The target is an ArnR1-like winged helix-turn-helix domain-containing protein, or possibly one domain of it. The binding site combines strand residues, flanking loops and parts of nearby helices.

Target sequence: MENGIERKILEEMCERLVASKSEILGFLVKEDEIPTPVIDSVTKTLVQRGLLTKIYSSAPTFAITQKGMKEASIR

The starting design is an 87-residue helical minibinder that meets this site mainly through its second and third helices.

Starting sequence: SKEEALELVAELLRQAKEYAKQGDEDNSFSYLMAAFGRAVKYPLGDPEAKEEVKRYAMEQLDGKITFAELFDKVMEVFKEMFKRHLN

Backbone model:
Amino acid sequence: MENGIERKILEEMCERLVASKSEILGFLVKEDEIPTPVIDSVTKTLVQRGLLTKIYSSAPTFAITQKGMKEASIR
Amino acid sequence: SKEEALELVAELLRQAKEYAKQGDEDNSFSYLMAAFGRAVKYPLGDPEAKEEVKRYAMEQLDGKITFAELFDKVMEVFKEMFKRHLN
């Protein structure tokens, strides 16, 4: 379940390069109605794994990393 | 506003350059991508430039160009975008 959400966020981040938590909510809500705490957990995991980096904490905003972009290109 | 968006882009670029100076290519890459992502969405709105930068990024990840070459190419794209959109 979360792996599918992780993949979706990672793929969208490869396209967008940067997105706030609010923007991530926006591109997920129409497809899956995912609860906010799940998004917090998934983005935290992606940052811990080095696939995203948090560039802003007070309005959480994430950028794609080299590792994240490479990971998204592997199907 | 356009001015606020450009200030955000400028700050992200400053951070990307600082990380590159420190030899931190991982953070430099992320901040460079963030600066470009914000620039092409809104004030500049240039989807062709976005595809060009993504292509250069993939070339760097494939080892076809160095990180320094990627940085230079992305900065060149920024300059061309500013010329087209700022007169």

Every structure and binding effect described here is computed, not measured. Mutations are always in the binder, and each variant is built on and compared with the incumbent, the best design so far.

## Variant 1: F36G

F36, in helix 2, only grazes target L17. The F36G variant is predicted to associate more readily than the starting design, and it becomes the incumbent. G36 also grazes L17, but binder K50 and K54 now pack against that leucine. Removing the ring may let helix 3 settle closer.

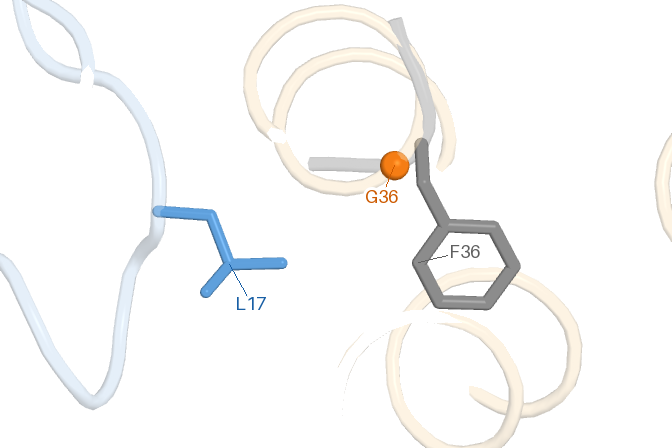
F36G beside target L17, with the old side chain in gray, the new in orange and target residues in blue. Each close-up shows one of several predicted models, with close polar atoms joined by dashes; the text goes by what most predictions agree on, which may be fewer bonds.

## Variant 2: R38K+K54R

R38, in helix 2, packs on target V18 and forms a salt bridge with E23; K54, in helix 3, pairs with target E15 and lies against L17. Calculations indicate that R38K+K54R is neutral toward complex formation, so the incumbent stays. K38 loses the bridge and only brushes V18. R54 keeps the lysine's contacts and adds a hydrogen bond to the target's C14 backbone. These changes may cancel, or both may be minor.

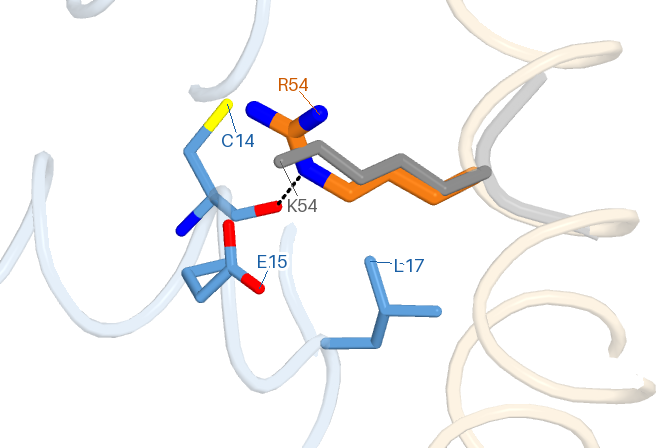
K54R with target C14, E15 and L17.

## Variant 3: M58R

M58, in helix 3, rests on target M69. With M58R, predicted affinity is maintained, and the mutation is not kept. R58 just reaches target S73, while binder R38 loses its contacts with V18 and E23. Neither methionine's packing nor those contacts appear essential.

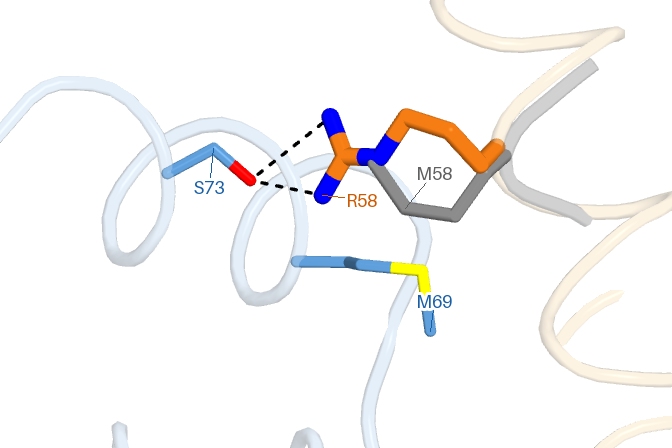
M58R with target M69 and S73.

## Variant 4: D26Q+G37Y

In helix 2, D26 grazes target Q66, and G37 lightly touches target R16, L17 and V18. Think of D26Q+G37Y as a large downgrade to predicted binding; it is dropped. Q26 hydrogen-bonds to Q66 and the K67 backbone, and Y37 contacts V18 and E23. However, binder M33 loses target I64, and binder A34 and R38 lose V18. The tyrosine may wedge the helix away, though the pair cannot separate the two mutations' effects.

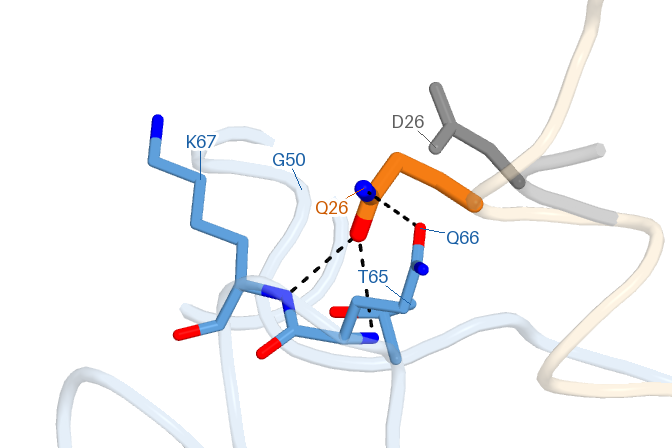
D26Q with target G50, T65, Q66 and K67.

## Variant 5: E25D+M58R

E25, in helix 2, skims target Q66, and M58 packs on target M69. Carrying E25D+M58R, the binder forms a modelled interaction that matches the incumbent's, and neither mutation is kept. The shorter D25 makes no lasting contact, while R58 hydrogen-bonds to target S73, plausibly an even trade at the interface's edge.

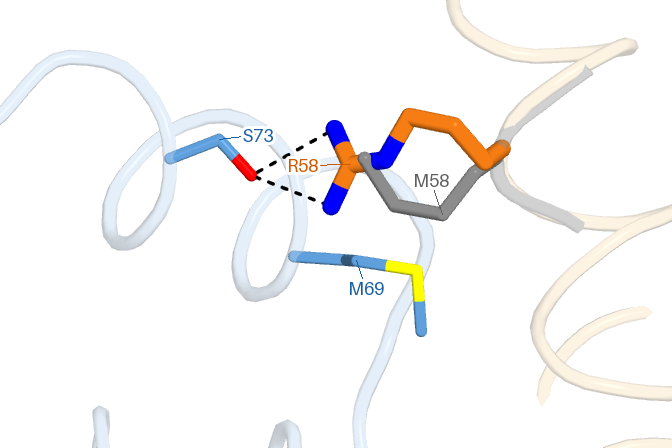
M58R with target M69 and S73.

## Variant 6: G37K

G37 sits beside target R16, L17 and V18. The G37K variant's predicted affinity falls sharply, and it is dropped. No reliable bound arrangement emerges, so there are no new contacts to read. Together with the tyrosine result, this suggests that position 37 has little room for a large side chain.

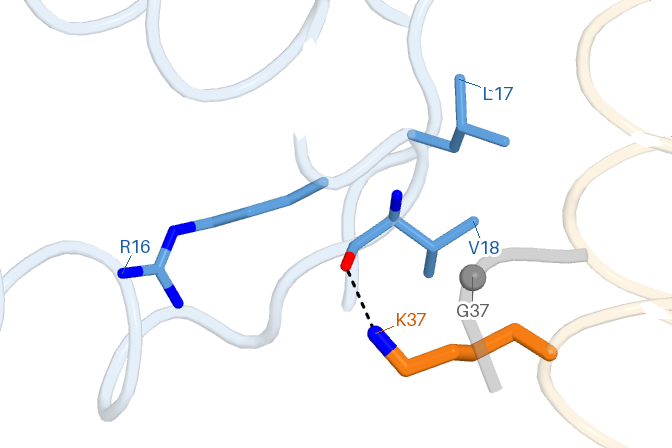
G37K with target R16, L17 and V18.

## Variant 7: R84K

R84, in helix 4, has no persistent target contact. The R84K variant is expected to associate as readily as the incumbent, which stays. K84 keeps the charge and likewise stays clear of the target.

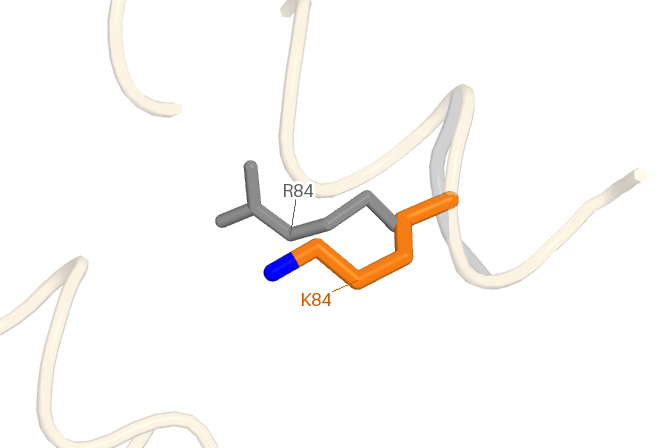
R84K, with no target residue near enough to draw.

## Variant 8: F29Y+S30K

In helix 2, F29 packs on target T65, Q66 and M69. S30 sits against target T53 and hydrogen-bonds to it and to the I64 backbone. Calculations indicate that F29Y+S30K strongly disfavors complex formation, and it is discarded. Y29 retains T65 and Q66. K30 still bonds to T53 and reaches T65, but the backbone bond is gone. Binder A57 also loses M69, and R38 loses its partners. Lysine may fit poorly in the serine's place, although F29Y could contribute.

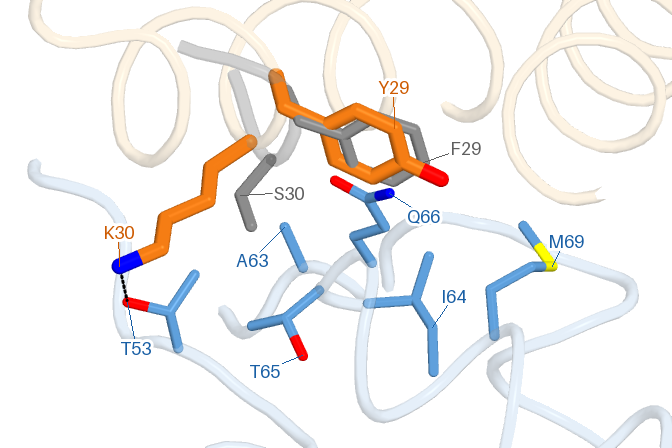
F29Y+S30K with target T53, A63, I64, T65, Q66 and M69.

## Variant 9: V53A

V53, in helix 3, brushes target L17. Computed affinity holds with V53A, and the incumbent stays. A53 loses that faint contact, which probably contributes little, while binder M33 gains packing on target M69.

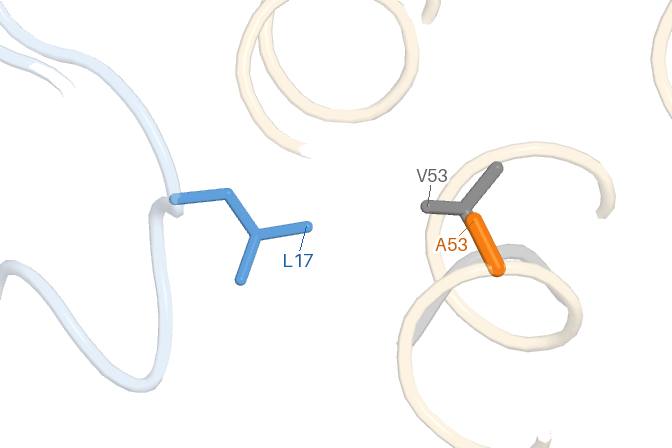
V53A with target L17.

## Variant 10: S30R

S30 hydrogen-bonds to target T53 and the I64 backbone. Think of S30R as a severe downgrade in predicted binding; it is dropped. R30 lies against T53 and T65 but makes neither hydrogen bond, and binder R38 again loses its partners. Both long, positive replacements give up the I64 bond, suggesting that a small hydroxyl side chain suits this spot beside the strand.

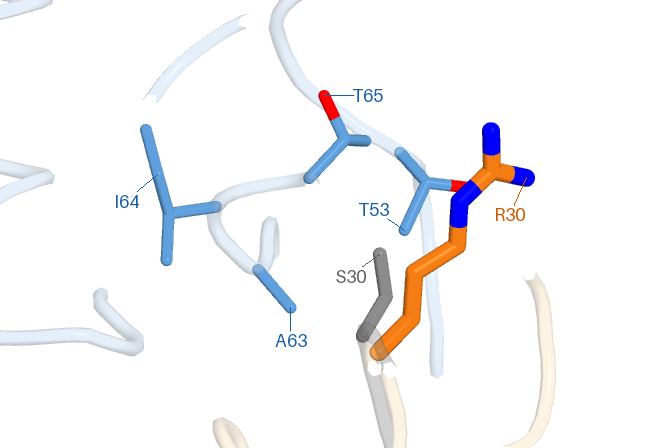
S30R with target T53, A63, I64 and T65.

## Variant 11: E51N

E51, in helix 3, lies near the like-charged target E15. Carrying E51N, the binder is predicted to interact as strongly as the incumbent, which stays. N51 removes the like-charge pairing without making a stable contact, so any repulsion was probably weak.

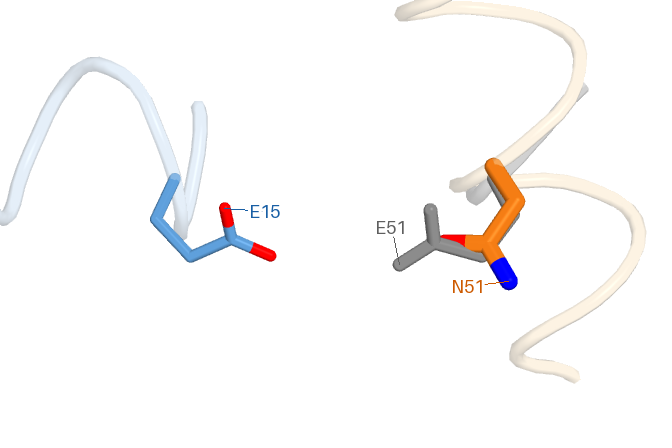
E51N with target E15.

## Variant 12: P47L+H85Q

Neither P47, in helix 3, nor H85, in helix 4, holds a contact with the target. The P47L+H85Q variant's predicted affinity increases, and it becomes the incumbent, retaining F36G. L47 and Q85 make no stable contacts either, so the interface does not explain the gain. An effect on the binder's own fold is possible, and neither mutation can be credited alone.

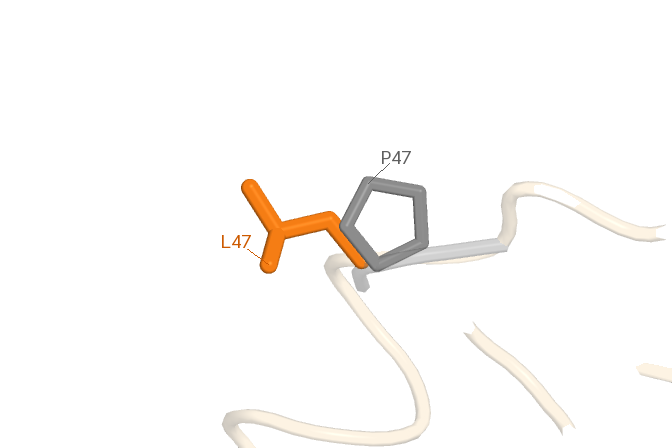
P47L, with no target residue near enough to draw.

## Variant 13: K41E

K41, in a binder loop, forms a salt bridge with target E23. The K41E variant is predicted to associate as readily as the incumbent and is not kept. E41 now puts a negative charge near E23. Tolerance of this reversal suggests that the bridge adds little, perhaps because water screens it.

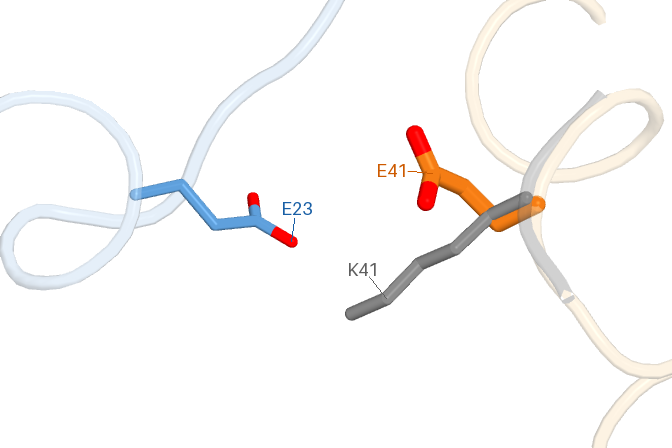
K41E with target E23.

## Variant 14: R55K

R55, in helix 3, does not engage the target. Calculations find R55K neutral toward complex formation, and the incumbent stays. K55 keeps the charge and also finds no target partner.

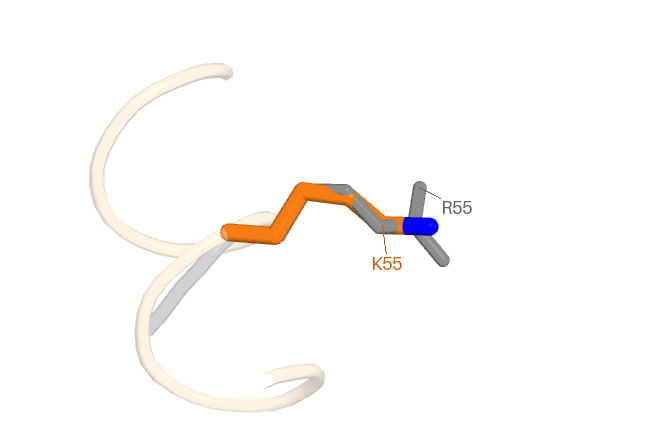
R55K, with no target residue near enough to draw.

## Variant 15: K17R+M58R

K17, in helix 1, has no lasting target contact; M58 rests on target M69. Predicted affinity is maintained with K17R+M58R, and neither mutation is kept. R17 stays clear, R58 bonds to target S73, and binder K54 gains packing on E15. Binder S30 loses its packing on T53 but keeps its hydrogen bonds, and R38 loses its partners, apparently at little net cost.

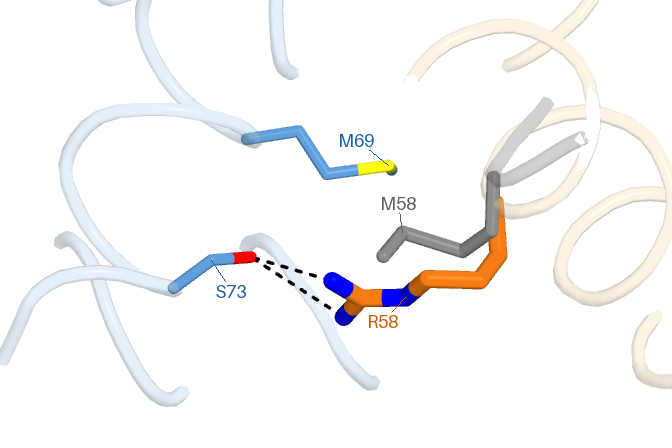
M58R with target M69 and S73.

## Variant 16: M58R

M58, packed on target M69, is again mutated alone, now with P47L+H85Q present. Think of M58R as neutral for predicted binding; the incumbent stays. R58 bonds to target S73, with the same losses at S30 and R38 as in the previous variant. Position 58 seems to accept either nonpolar packing or a polar contact.

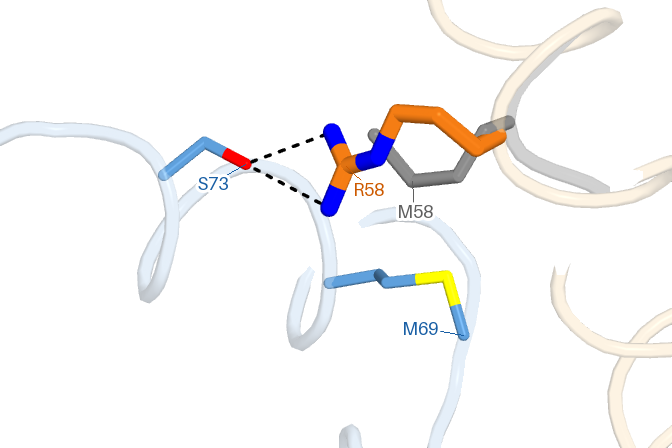
M58R with target M69 and S73.

## Variant 17: F29K+Y31K

In helix 2, F29 lies against target T65 and Q66, and Y31 against target I55. Carrying F29K+Y31K, the binder is predicted to interact far more weakly than the incumbent, and the pair is dropped. The complex has no dependable modelled arrangement. Flexible, charged lysines probably cannot replace the rings' broad packing surfaces, though either mutation could be responsible.

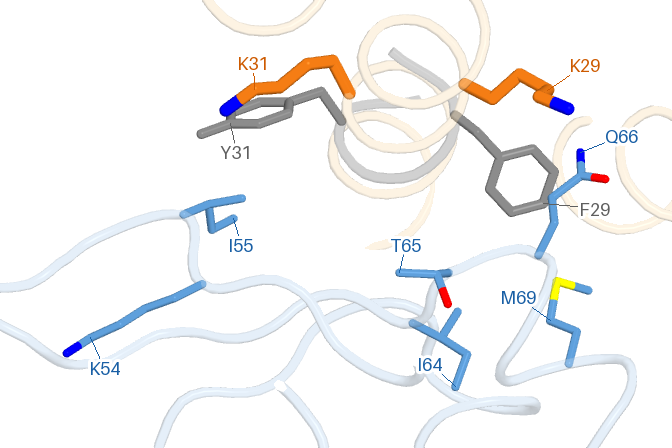
F29K+Y31K with target K54, I55, I64, T65, Q66 and M69.

## Variant 18: E51R+M58R

E51 sits near target E15, and M58 on target M69. The E51R+M58R variant's computed affinity is maintained, so the incumbent stays. Despite its opposite charge, R51 forms no salt bridge with E15, which may explain the lack of benefit. R58 bonds to S73, while binder S30 and K50 lose packing on T53 and L17, respectively.

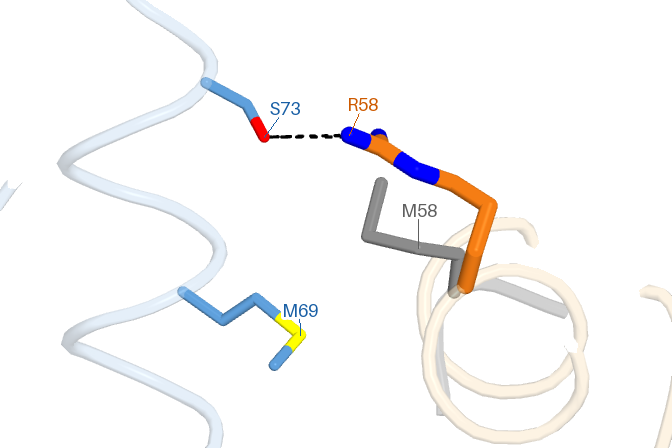
M58R with target M69 and S73.

## Variant 19: E3R

E3, in helix 1, makes no sustained target contact. The E3R variant is expected to associate as readily as the incumbent and is not kept. R3 stays clear too, and binder R38 loses its bridge to target E23, again without evident cost.

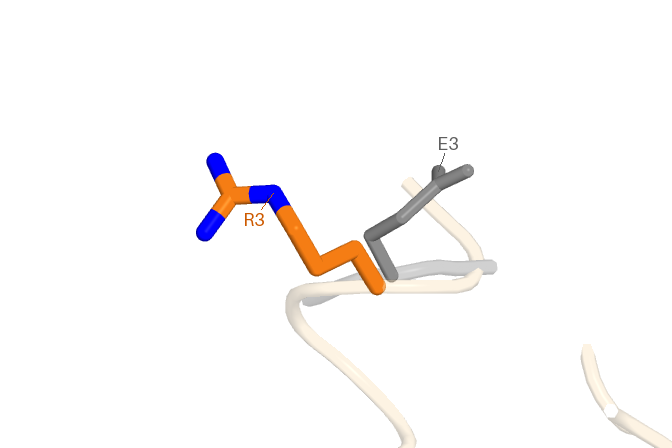
E3R, with no target residue near enough to draw.

## The resulting design

The best design overall is F36G+P47L+H85Q. It is predicted to bind better than the starting design, with a confidently modelled interface.

Final sequence: SKEEALELVAELLRQAKEYAKQGDEDNSFSYLMAAGGRAVKYPLGDLEAKEEVKRYAMEQLDGKITFAELFDKVMEVFKEMFKRQLN

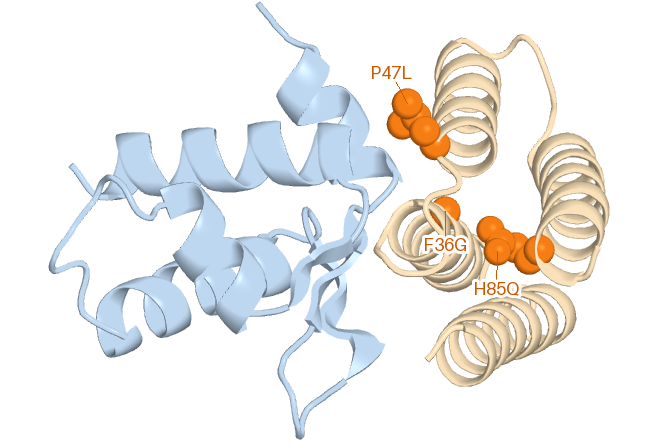
The final complex, with the target in pale blue, the binder in pale orange and side chains that differ from the start as orange spheres.

## What this target wants

The predictions favor a closely fitting helix 2. Serine at binder position 30 hydrogen-bonds to target T53 and the I64 backbone, and glycine at 37 leaves room beside target R16, L17 and V18. Glycine is also preferred to phenylalanine at 36. The rings of F29 and Y31 cover target T65, Q66 and I55, and at least one appears important. Binder M33 and A34 add nonpolar packing on target L17, I64, V18 and I55, though neither was mutated.

On helix 3, binder K50 and K54 pair with target E15 and pack on L17, while A57, Q60 and L61 meet target Q66 and M69. These are features of the model whose individual worth is untested. Positions 38, 41, 51, 53 and 58 tolerate the replacements tried, and the salt bridges to target E23 appear dispensable.

The predictions argue against long, positive side chains at 30, bulk at 37, and replacing both aromatic rings with lysine. They favor preserving the close fit of helix 2 over adding polar contacts around its edges.